Antibody Fv variants against a bacterial carrier domain-containing protein

The surface covered by this antibody Fv was a mostly helical patch on a bacterial carrier domain-containing protein. It centred on a helix bearing several methionines and a glutamate, bordered by valines and leucines from neighbouring helices.

Target sequence: MTRDRIFNIIVQNTCVVIPELEGHSFVETDRLADLGANSMDRAEIVMMTLESLSLKIPLIELVSAKNIGKLADLLHEKHQST

Starting Fv: VH: QVQLVQSGAEVKKPGASVKVSCKASGYTFTDHWMHWVRQAPGQGLEWVGWISLKRGITFYAQKFRGRVTMTRDTSISTAYMELSRLRSDDTAVYYCARFINIGGYSFIDYWGRGTLVTVSS VL: QAVLTQPPSVSGAPGQRVTISCTGSSSNMGDDNDVHWYQQLPGTAPKLLIYGNNNRPSGVPDRFSGSKSGTSASLAITGLQAEDEADYYCQSSPSFLLYLVFGGGTQLTVL

Co-folded model of the target and the binder:
Amino acid sequence: MTRDRIFNIIVQNTCVVIPELEGHSFVETDRLADLGANSMDRAEIVMMTLESLSLKIPLIELVSAKNIGKLADLLHEKHQST
Amino acid sequence: QVQLVQSGAEVKKPGASVKVSCKASGYTFTDHWMHWVRQAPGQGLEWVGWISLKRGITFYAQKFRGRVTMTRDTSISTAYMELSRLRSDDTAVYYCARFINIGGYSFIDYWGRGTLVTVSS
Amino acid sequence: QAVLTQPPSVSGAPGQRVTISCTGSSSNMGDDNDVHWYQQLPGTAPKLLIYGNNNRPSGVPDRFSGSKSGTSASLAITGLQAEDEADYYCQSSPSFLLYLVFGGGTQLTVL
Repeated sequence: MTRDRIFNIIVQNTCVVIPELEGHSFVETDRLADLGANSMDRAEIVMMTLESLSLKIPLIELVSAKNIGKLADLLHEKHQST
Repeated sequence: QVQLVQSGAEVKKPGASVKVSCKASGYTFTDHWMHWVRQAPGQGLEWVGWISLKRGITFYAQKFRGRVTMTRDTSISTAYMELSRLRSDDTAVYYCARFINIGGYSFIDYWGRGTLVTVSS
Repeated sequence: QAVLTQPPSVSGAPGQRVTISCTGSSSNMGDDNDVHWYQQLPGTAPKLLIYGNNNRPSGVPDRFSGSKSGTSASLAITGLQAEDEADYYCQSSPSFLLYLVFGGGTQLTVL
């Protein structure tokens, strides 16, 4: 699965949790908090995405992903090792 | 007024399972998460996990992964926690706790009264 | 696992001020991690006392206050009363997956 496909899965799940973002043009540097996701929204988006990728990764690694681009990079790296 | 009504005390043998229920009322059940937190006799609070009541998404403390299952039935506004392969050190009061977001903060604002689970041979 | 550090016990006389400290690390009590406080009276469930470092919910007396600086937080109780005798827990979450990290608890005795 490509990194760009993982990015799009993150975007799709973000729009499921926050439907108001459906028309937003997502970029690599977008931060979910700046887009209006509260901490519960952010946790749900991440967990939905991990389920979509069938990934189980250490929580500590998720803390370093400061924007959706970095989150996609991290998840792509982990998905390639499985 | 928010209420979280938990199922009654349970006595179990080692190796058994227990399923604790938590019925919510006074608010929209699916708008919030439910945490489960336990407290062994004379001990502090220990987080077990959370469930998103709208989506059924769960996240468990590493200590409990493989032994705990959290579910809900939205039609009766009830959350459940099942703990399997019980050991004597699972003896504790198990709390359900409502998790909310207000003003950019996420926190527990209301606790159930607890369910005592005793595991003894 | 990771536990926030609280003193095991504190004491004070009626009318006095006491403080309860809560110390964590940059990973669980950094700038993005808020601290909440719970009061547990003997034989009862915990009750929310302070949320978001320093916010007092409706029904909590203004003699309870919270603060946070760096990786340390503090609960202050002024005008100490006999009914304040309880266990007090601090709690933080990483802002990401919202797992809960509790302090070990502080037993407050009113002399």

All structures and effects on binding were computed by a prediction model, so they are informed guesses rather than measurements. Residues are numbered sequentially along each chain, not by an antibody scheme, and the binder's are marked heavy or light. Each design was made from the running best, initially the starting Fv, and compared with it.

The first design combined heavy W33T with light F96A. Heavy Trp33, in CDR-H1, had rested on target Met40, Ala43 and Glu44 and hydrogen-bonded to the glutamate, while light Phe96, in CDR-L3, had met target Val46 and Leu62. For this binder, the pair was predicted to hinder binding severely. No reliable pose emerged. Shrinking both aromatics probably removed much buried surface, though the blame could not be divided.

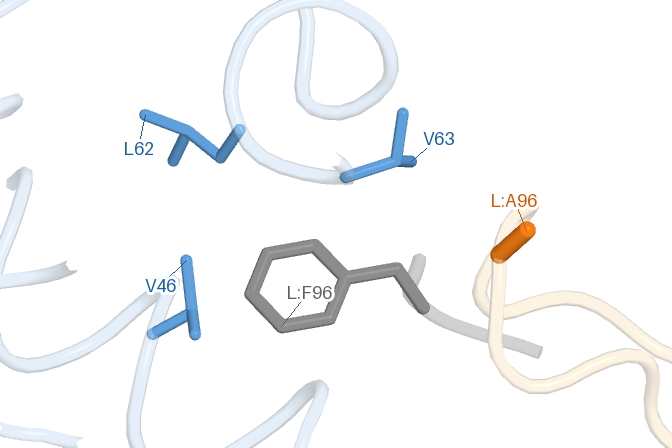
Light F96A near target Val46, Leu62 and Val63, with the old side chain gray, the new one orange and the target's residues blue. Each close-up shows one of several predicted models, with close polar atoms joined by dashes; the description keeps to bonds found in a majority of the models.

Heavy W33R changed only the tryptophan that lay over target Met40, Ala43 and Glu44. Our model suggested that it greatly hindered recognition of the target. The Fv could not be placed with confidence. Arginine could in principle pair with the glutamate, but its flexible, charged side chain was presumably a poor substitute for a broad ring against methionine and alanine.

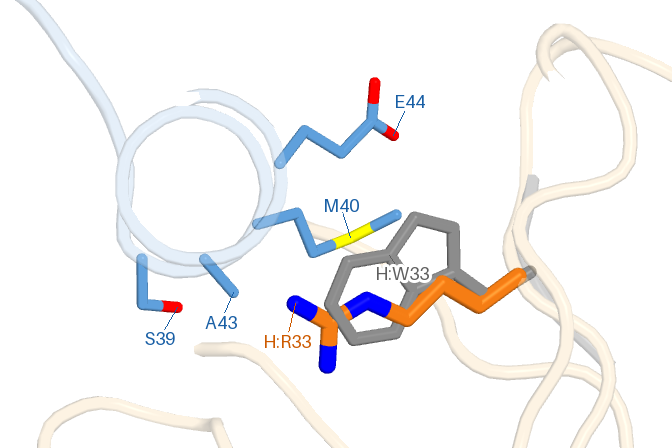
Heavy W33R, laid onto the earlier design's pose, with target Ser39, Met40, Ala43 and Glu44.

Light P57A, in CDR-L2, came with light S95G, in CDR-L3. Neither old residue had touched the target consistently. The predicted takeaway was that binding held steady, and the changes were not kept. Light Ala57 made no lasting contact and light Gly95 only grazed target Val63, suggesting that both positions were peripheral.

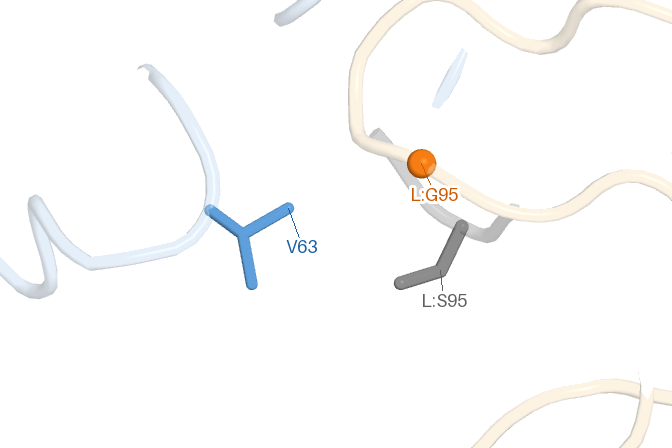
Light S95G near target Val63, with the old binder laid onto the new pose.

Light L98T replaced a CDR-L3 leucine that had sat against target Ser39 and Met40. With this change, the complex was expected to be far less stable. The model found no convincing pose. Threonine is shorter, more polar and branched close to the backbone, so it may have failed to cover this end of the central helix.

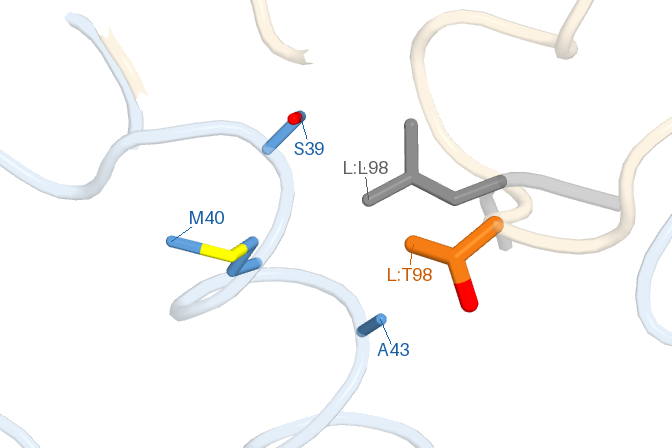
Light L98T with target Ser39, Met40 and Ala43.

Heavy W33I put an aliphatic side chain in place of the ring that spanned target Met40, Ala43 and Glu44. Predicted binding was worse than that of the running best. Heavy Ile33 held only target Met40 and lost the hydrogen bond. Elsewhere, heavy Asn101 gained a hydrogen bond to target Ser39, light Asp32 a salt bridge to target Lys66, and light Leu98 a contact with target Ala43. These apparently did not make up for the ring's reach and hydrogen-bond donor.

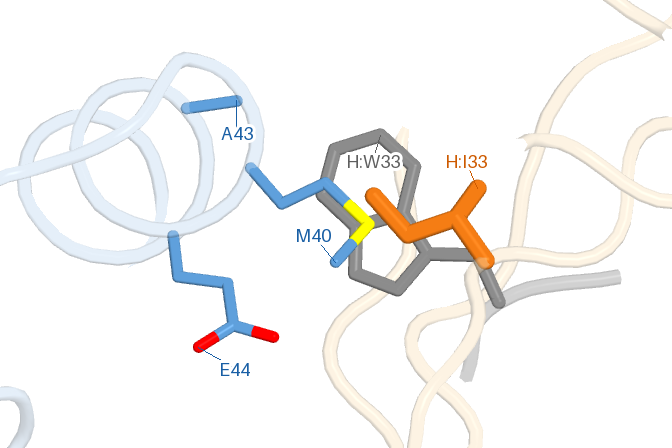
Heavy W33I with target Met40, Ala43 and Glu44.

Heavy F59L altered a CDR-H2 phenylalanine that had leaned on target Met47 and Leu59. For this binder, the change was modelled as binding-neutral, and it was not carried forward. The new leucine met the same target residues, so this hydrophobic spot did not seem to require an aromatic ring.

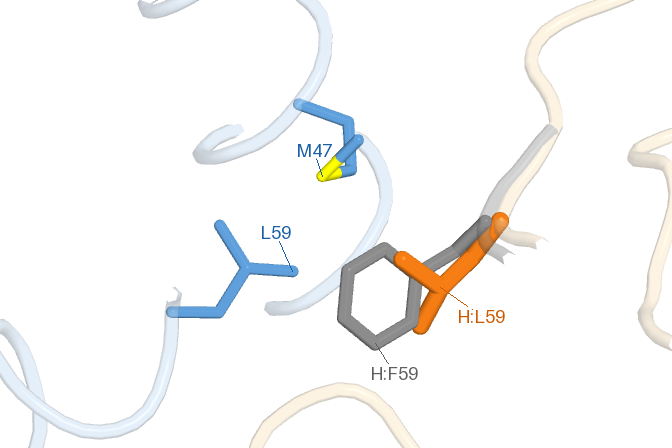
Heavy F59L with target Met47 and Leu59.

Heavy F59R exchanged that phenylalanine, beside target Met47 and Leu59, for arginine. Our model suggested that this sharply impaired recognition of the target. There was no dependable pose to inspect, but burying a charge against nonpolar side chains is usually costly and was a likely cause.

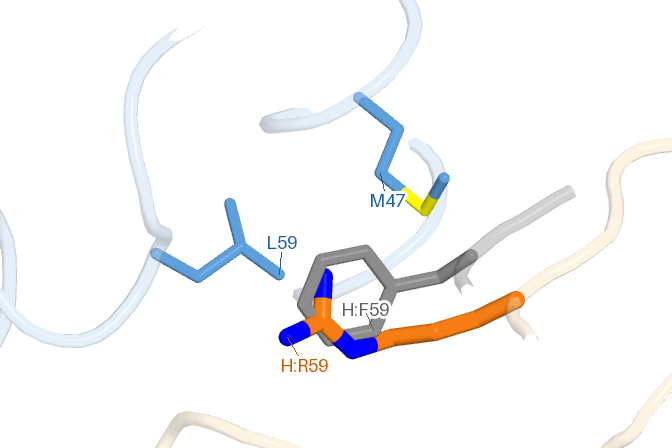
Heavy F59R with target Met47 and Leu59.

Heavy F59E placed glutamate where the same ring had contacted target Met47 and Leu59. The takeaway from the prediction was that binding deteriorated. Heavy Glu59 still touched target Leu59 and hydrogen-bonded to its backbone, but left target Met47. CDR-L3 gained contacts with target Arg42 and Val63, while heavy Arg55, heavy Ile57 and light Leu97 lost target Val17, Met48 and Ala43, respectively. The interface seemed to accommodate the charge by shifting, at the expense of nonpolar packing.

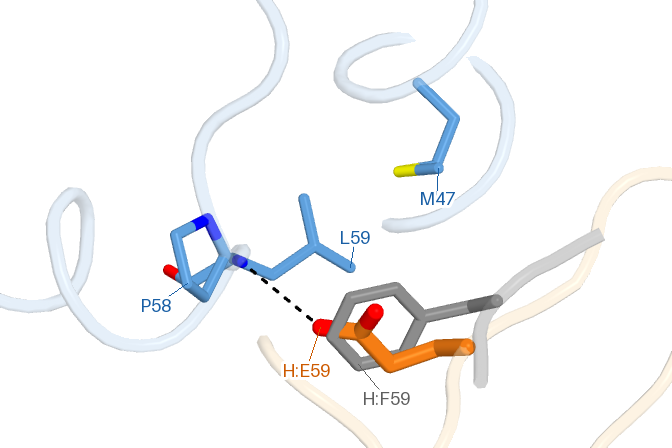
Heavy F59E with target Met47, Pro58 and Leu59.

The next design paired heavy T58Y with heavy F99I. Heavy Thr58 had only brushed target Met47, whereas heavy Phe99, in CDR-H3, had pressed against target Met40. Once the binder acquired both, the complex was predicted to be much less stable. Its pose was uncertain. Losing the ring over the methionine or crowding CDR-H2 with tyrosine could each have been responsible.

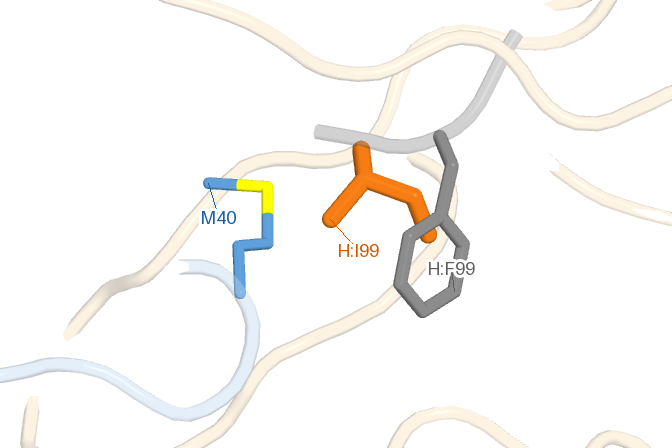
Heavy F99I with target Met40.

Heavy I57H changed a CDR-H2 isoleucine nestled among target Glu44, Met47 and Met48. Computed binding was far worse than that of the running best. No trustworthy arrangement of the complex was found. A flat, polar imidazole probably suited the adjacent methionines less well than a branched hydrocarbon did.

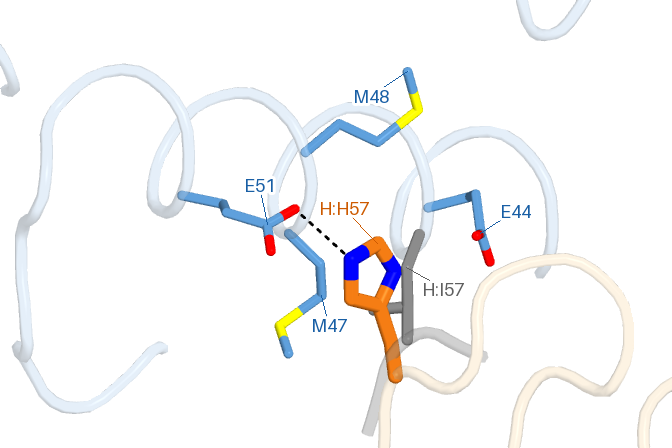
Heavy I57H with target Glu44, Met47, Met48 and Glu51.

Heavy F59L was then combined with light S95D. The phenylalanine had covered target Met47 and Leu59, and the serine had lacked a regular partner. Here the takeaway was that predicted binding held steady, so the starting Fv remained the running best. Heavy Leu59 again preserved the packing. Light Asp95 just reached target Arg42 and Val63, apparently too loosely to profit from the arginine's opposite charge.

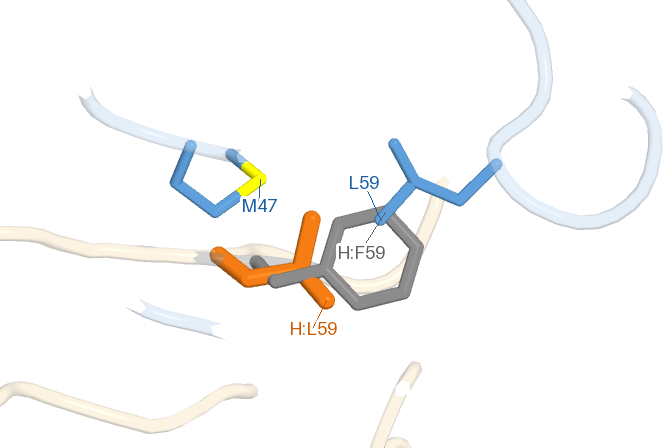
Heavy F59L beside target Met47 and Leu59.

Heavy I100Y and light L98Y introduced a tyrosine into each CDR3. Heavy Ile100 had skimmed target Met40, and light Leu98 had lain against target Ser39 and Met40. For this binder, the combination was predicted to hinder binding badly. The model could not settle on a pose. Larger rings may have overcrowded the space around the methionine, although neither change was tested alone.

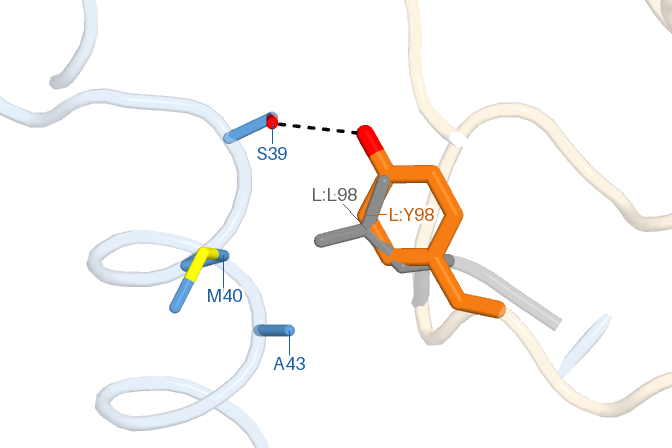
Light L98Y with target Ser39, Met40 and Ala43.

Heavy W50I replaced the CDR-H2 tryptophan that had faced target Met47. Our model suggested that recognition of the target suffered greatly. No well-defined complex resulted. Methionine packs favorably against aromatic faces, and isoleucine, though also hydrophobic, probably could not supply as broad a surface.

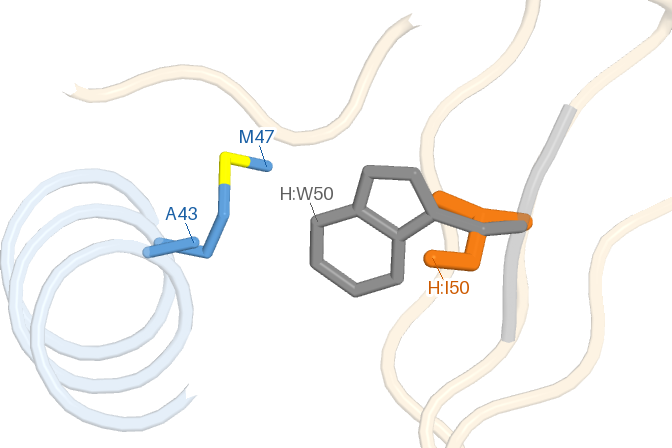
Heavy W50I, laid onto the earlier design's pose, with target Ala43 and Met47.

Heavy W33H came together with heavy R55F. Heavy Trp33 had covered target Met40, Ala43 and Glu44, with a hydrogen bond to the glutamate. Heavy Arg55, in CDR-H2, had touched target Val17 and formed a salt bridge with that same glutamate. With both changes, the complex was expected to be more stable, and this design became the running best.

Heavy His33 kept target Met40 and the hydrogen bond but lost target Ala43. Heavy Phe55 gave up the salt bridge and spread over target Val16, Val17, Glu44 and Met48. In addition, heavy Asn101 hydrogen-bonded to target Ser39, light Phe96 reached target Leu59, and light Leu98 reached target Ala43. Covering the valine and methionine patch with a ring was a plausible source of the gain, but this design alone could not separate the changes.

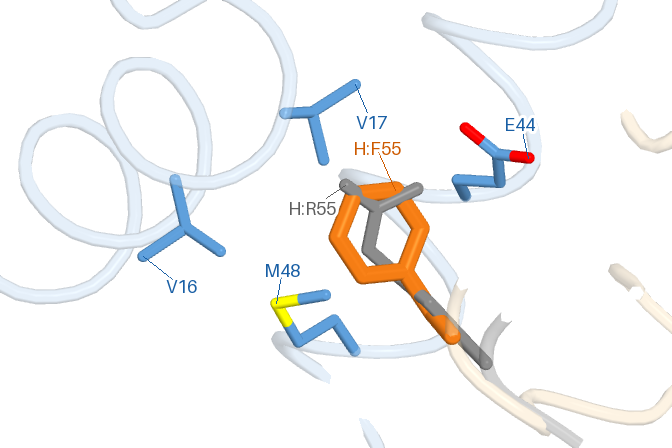
Heavy R55F with target Val16, Val17, Glu44 and Met48.

Heavy I57V shortened an isoleucine that by then contacted target Met47 and Met48. Modelled binding was on par with that of the running best, and isoleucine stayed. Valine reached both methionines too. Set beside the histidine result, this suggested that aliphatic character mattered more here than exact length.

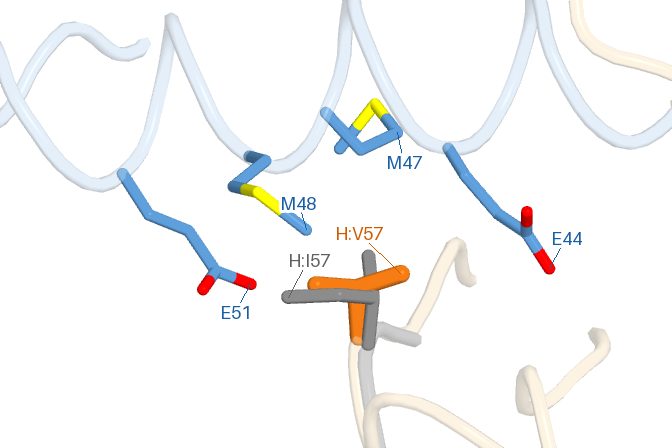
Heavy I57V with target Glu44, Met47, Met48 and Glu51.

Light F96I replaced a ring that, in the running best, rested on target Leu59, Leu62 and Val63. For this binder, the change was predicted to help binding, and it was carried forward. Yet light Ile96 made only glancing contact with target Leu62 and Val63, and light Leu97 lost target Ala43. The contacts did not explain the improvement.

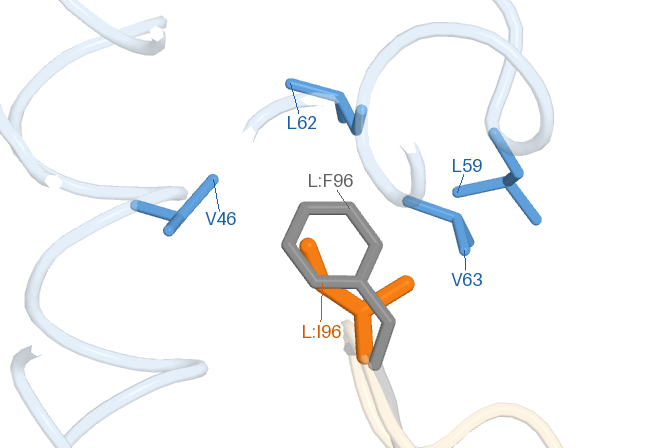
Light F96I with target Val46, Leu59, Leu62 and Val63.

Light L98M changed the leucine that now lay across target Ser39, Met40 and Ala43. Our model suggested that it hindered recognition of the target, so leucine was retained. Light Met98 touched only target Ser39. An unbranched, flexible chain seemed to fill this space less well, despite being similarly nonpolar.

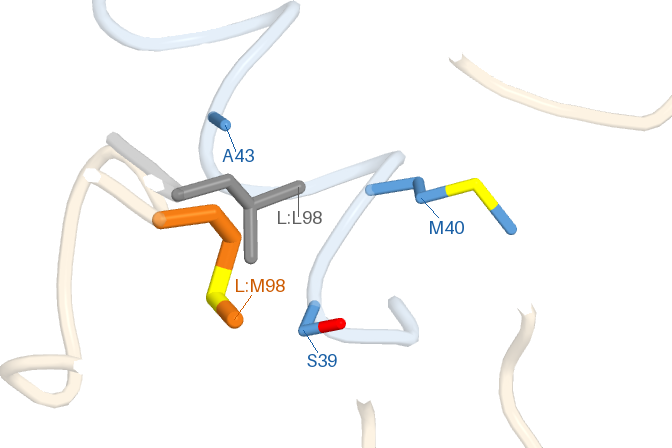
Light L98M with target Ser39, Met40 and Ala43.

Heavy H33W returned tryptophan to the place where histidine had contacted target Met40 and hydrogen-bonded to target Glu44. The predicted takeaway was that binding improved, making this the running best. Heavy Trp33 kept those interactions and regained target Ala43, while light Ile96 picked up target Arg42 and light Leu97 picked up target Leu62. The larger ring probably offered similar hydrogen bonding with fuller packing. This also implied that heavy R55F, rather than the histidine, had driven their earlier joint gain.

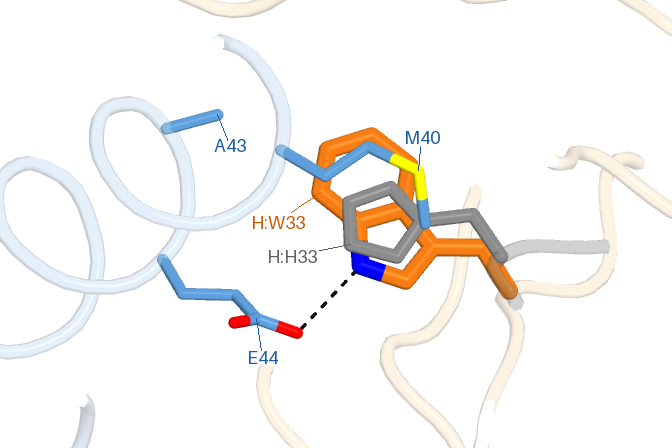
Heavy H33W with target Met40, Ala43 and Glu44.

That design was the best overall. It differed from the start only by heavy R55F and light F96I, was predicted to bind far better, and had a confidently modelled interface.

Final Fv: VH: QVQLVQSGAEVKKPGASVKVSCKASGYTFTDHWMHWVRQAPGQGLEWVGWISLKFGITFYAQKFRGRVTMTRDTSISTAYMELSRLRSDDTAVYYCARFINIGGYSFIDYWGRGTLVTVSS VL: QAVLTQPPSVSGAPGQRVTISCTGSSSNMGDDNDVHWYQQLPGTAPKLLIYGNNNRPSGVPDRFSGSKSGTSASLAITGLQAEDEADYYCQSSPSILLYLVFGGGTQLTVL

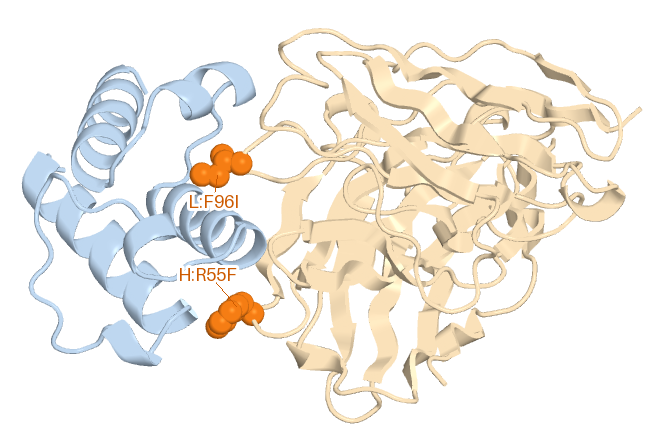
The whole final complex, with the target pale blue, the binder pale orange and the side chains that differ from the start as orange spheres.

Overall, the predictions favored a binder that enclosed the target's methionines in well-fitted nonpolar side chains and supplied hydrogen bonds to target Glu44. Tryptophan at heavy 33 did both and was preferred to histidine, isoleucine and arginine. Around target Met47 and Met48, they favored tryptophan at heavy 50, isoleucine or valine at heavy 57, and phenylalanine or leucine at heavy 59. At heavy 55, a phenylalanine reaching target Val16 and Val17 appeared more useful than a salt-bridging arginine. Leucine was the preferred residue at light 98, and isoleucine outperformed phenylalanine at light 96.

Other contacts completed the modelled interface without being tested individually. Heavy Ser52 and Ser106 hydrogen-bonded to target Glu44 and Ser39, respectively, heavy Phe99 covered target Met40, heavy Asn101 met target Asn38, and light Leu97 and Tyr99 shared target Leu59. The predictions argued against charge at heavy 33 or 59, histidine at heavy 57, smaller replacements for either tryptophan, and threonine or methionine at light 98. Hydrophobicity alone was not enough in these models, and the side chain's shape also seemed to need to match its part of the target.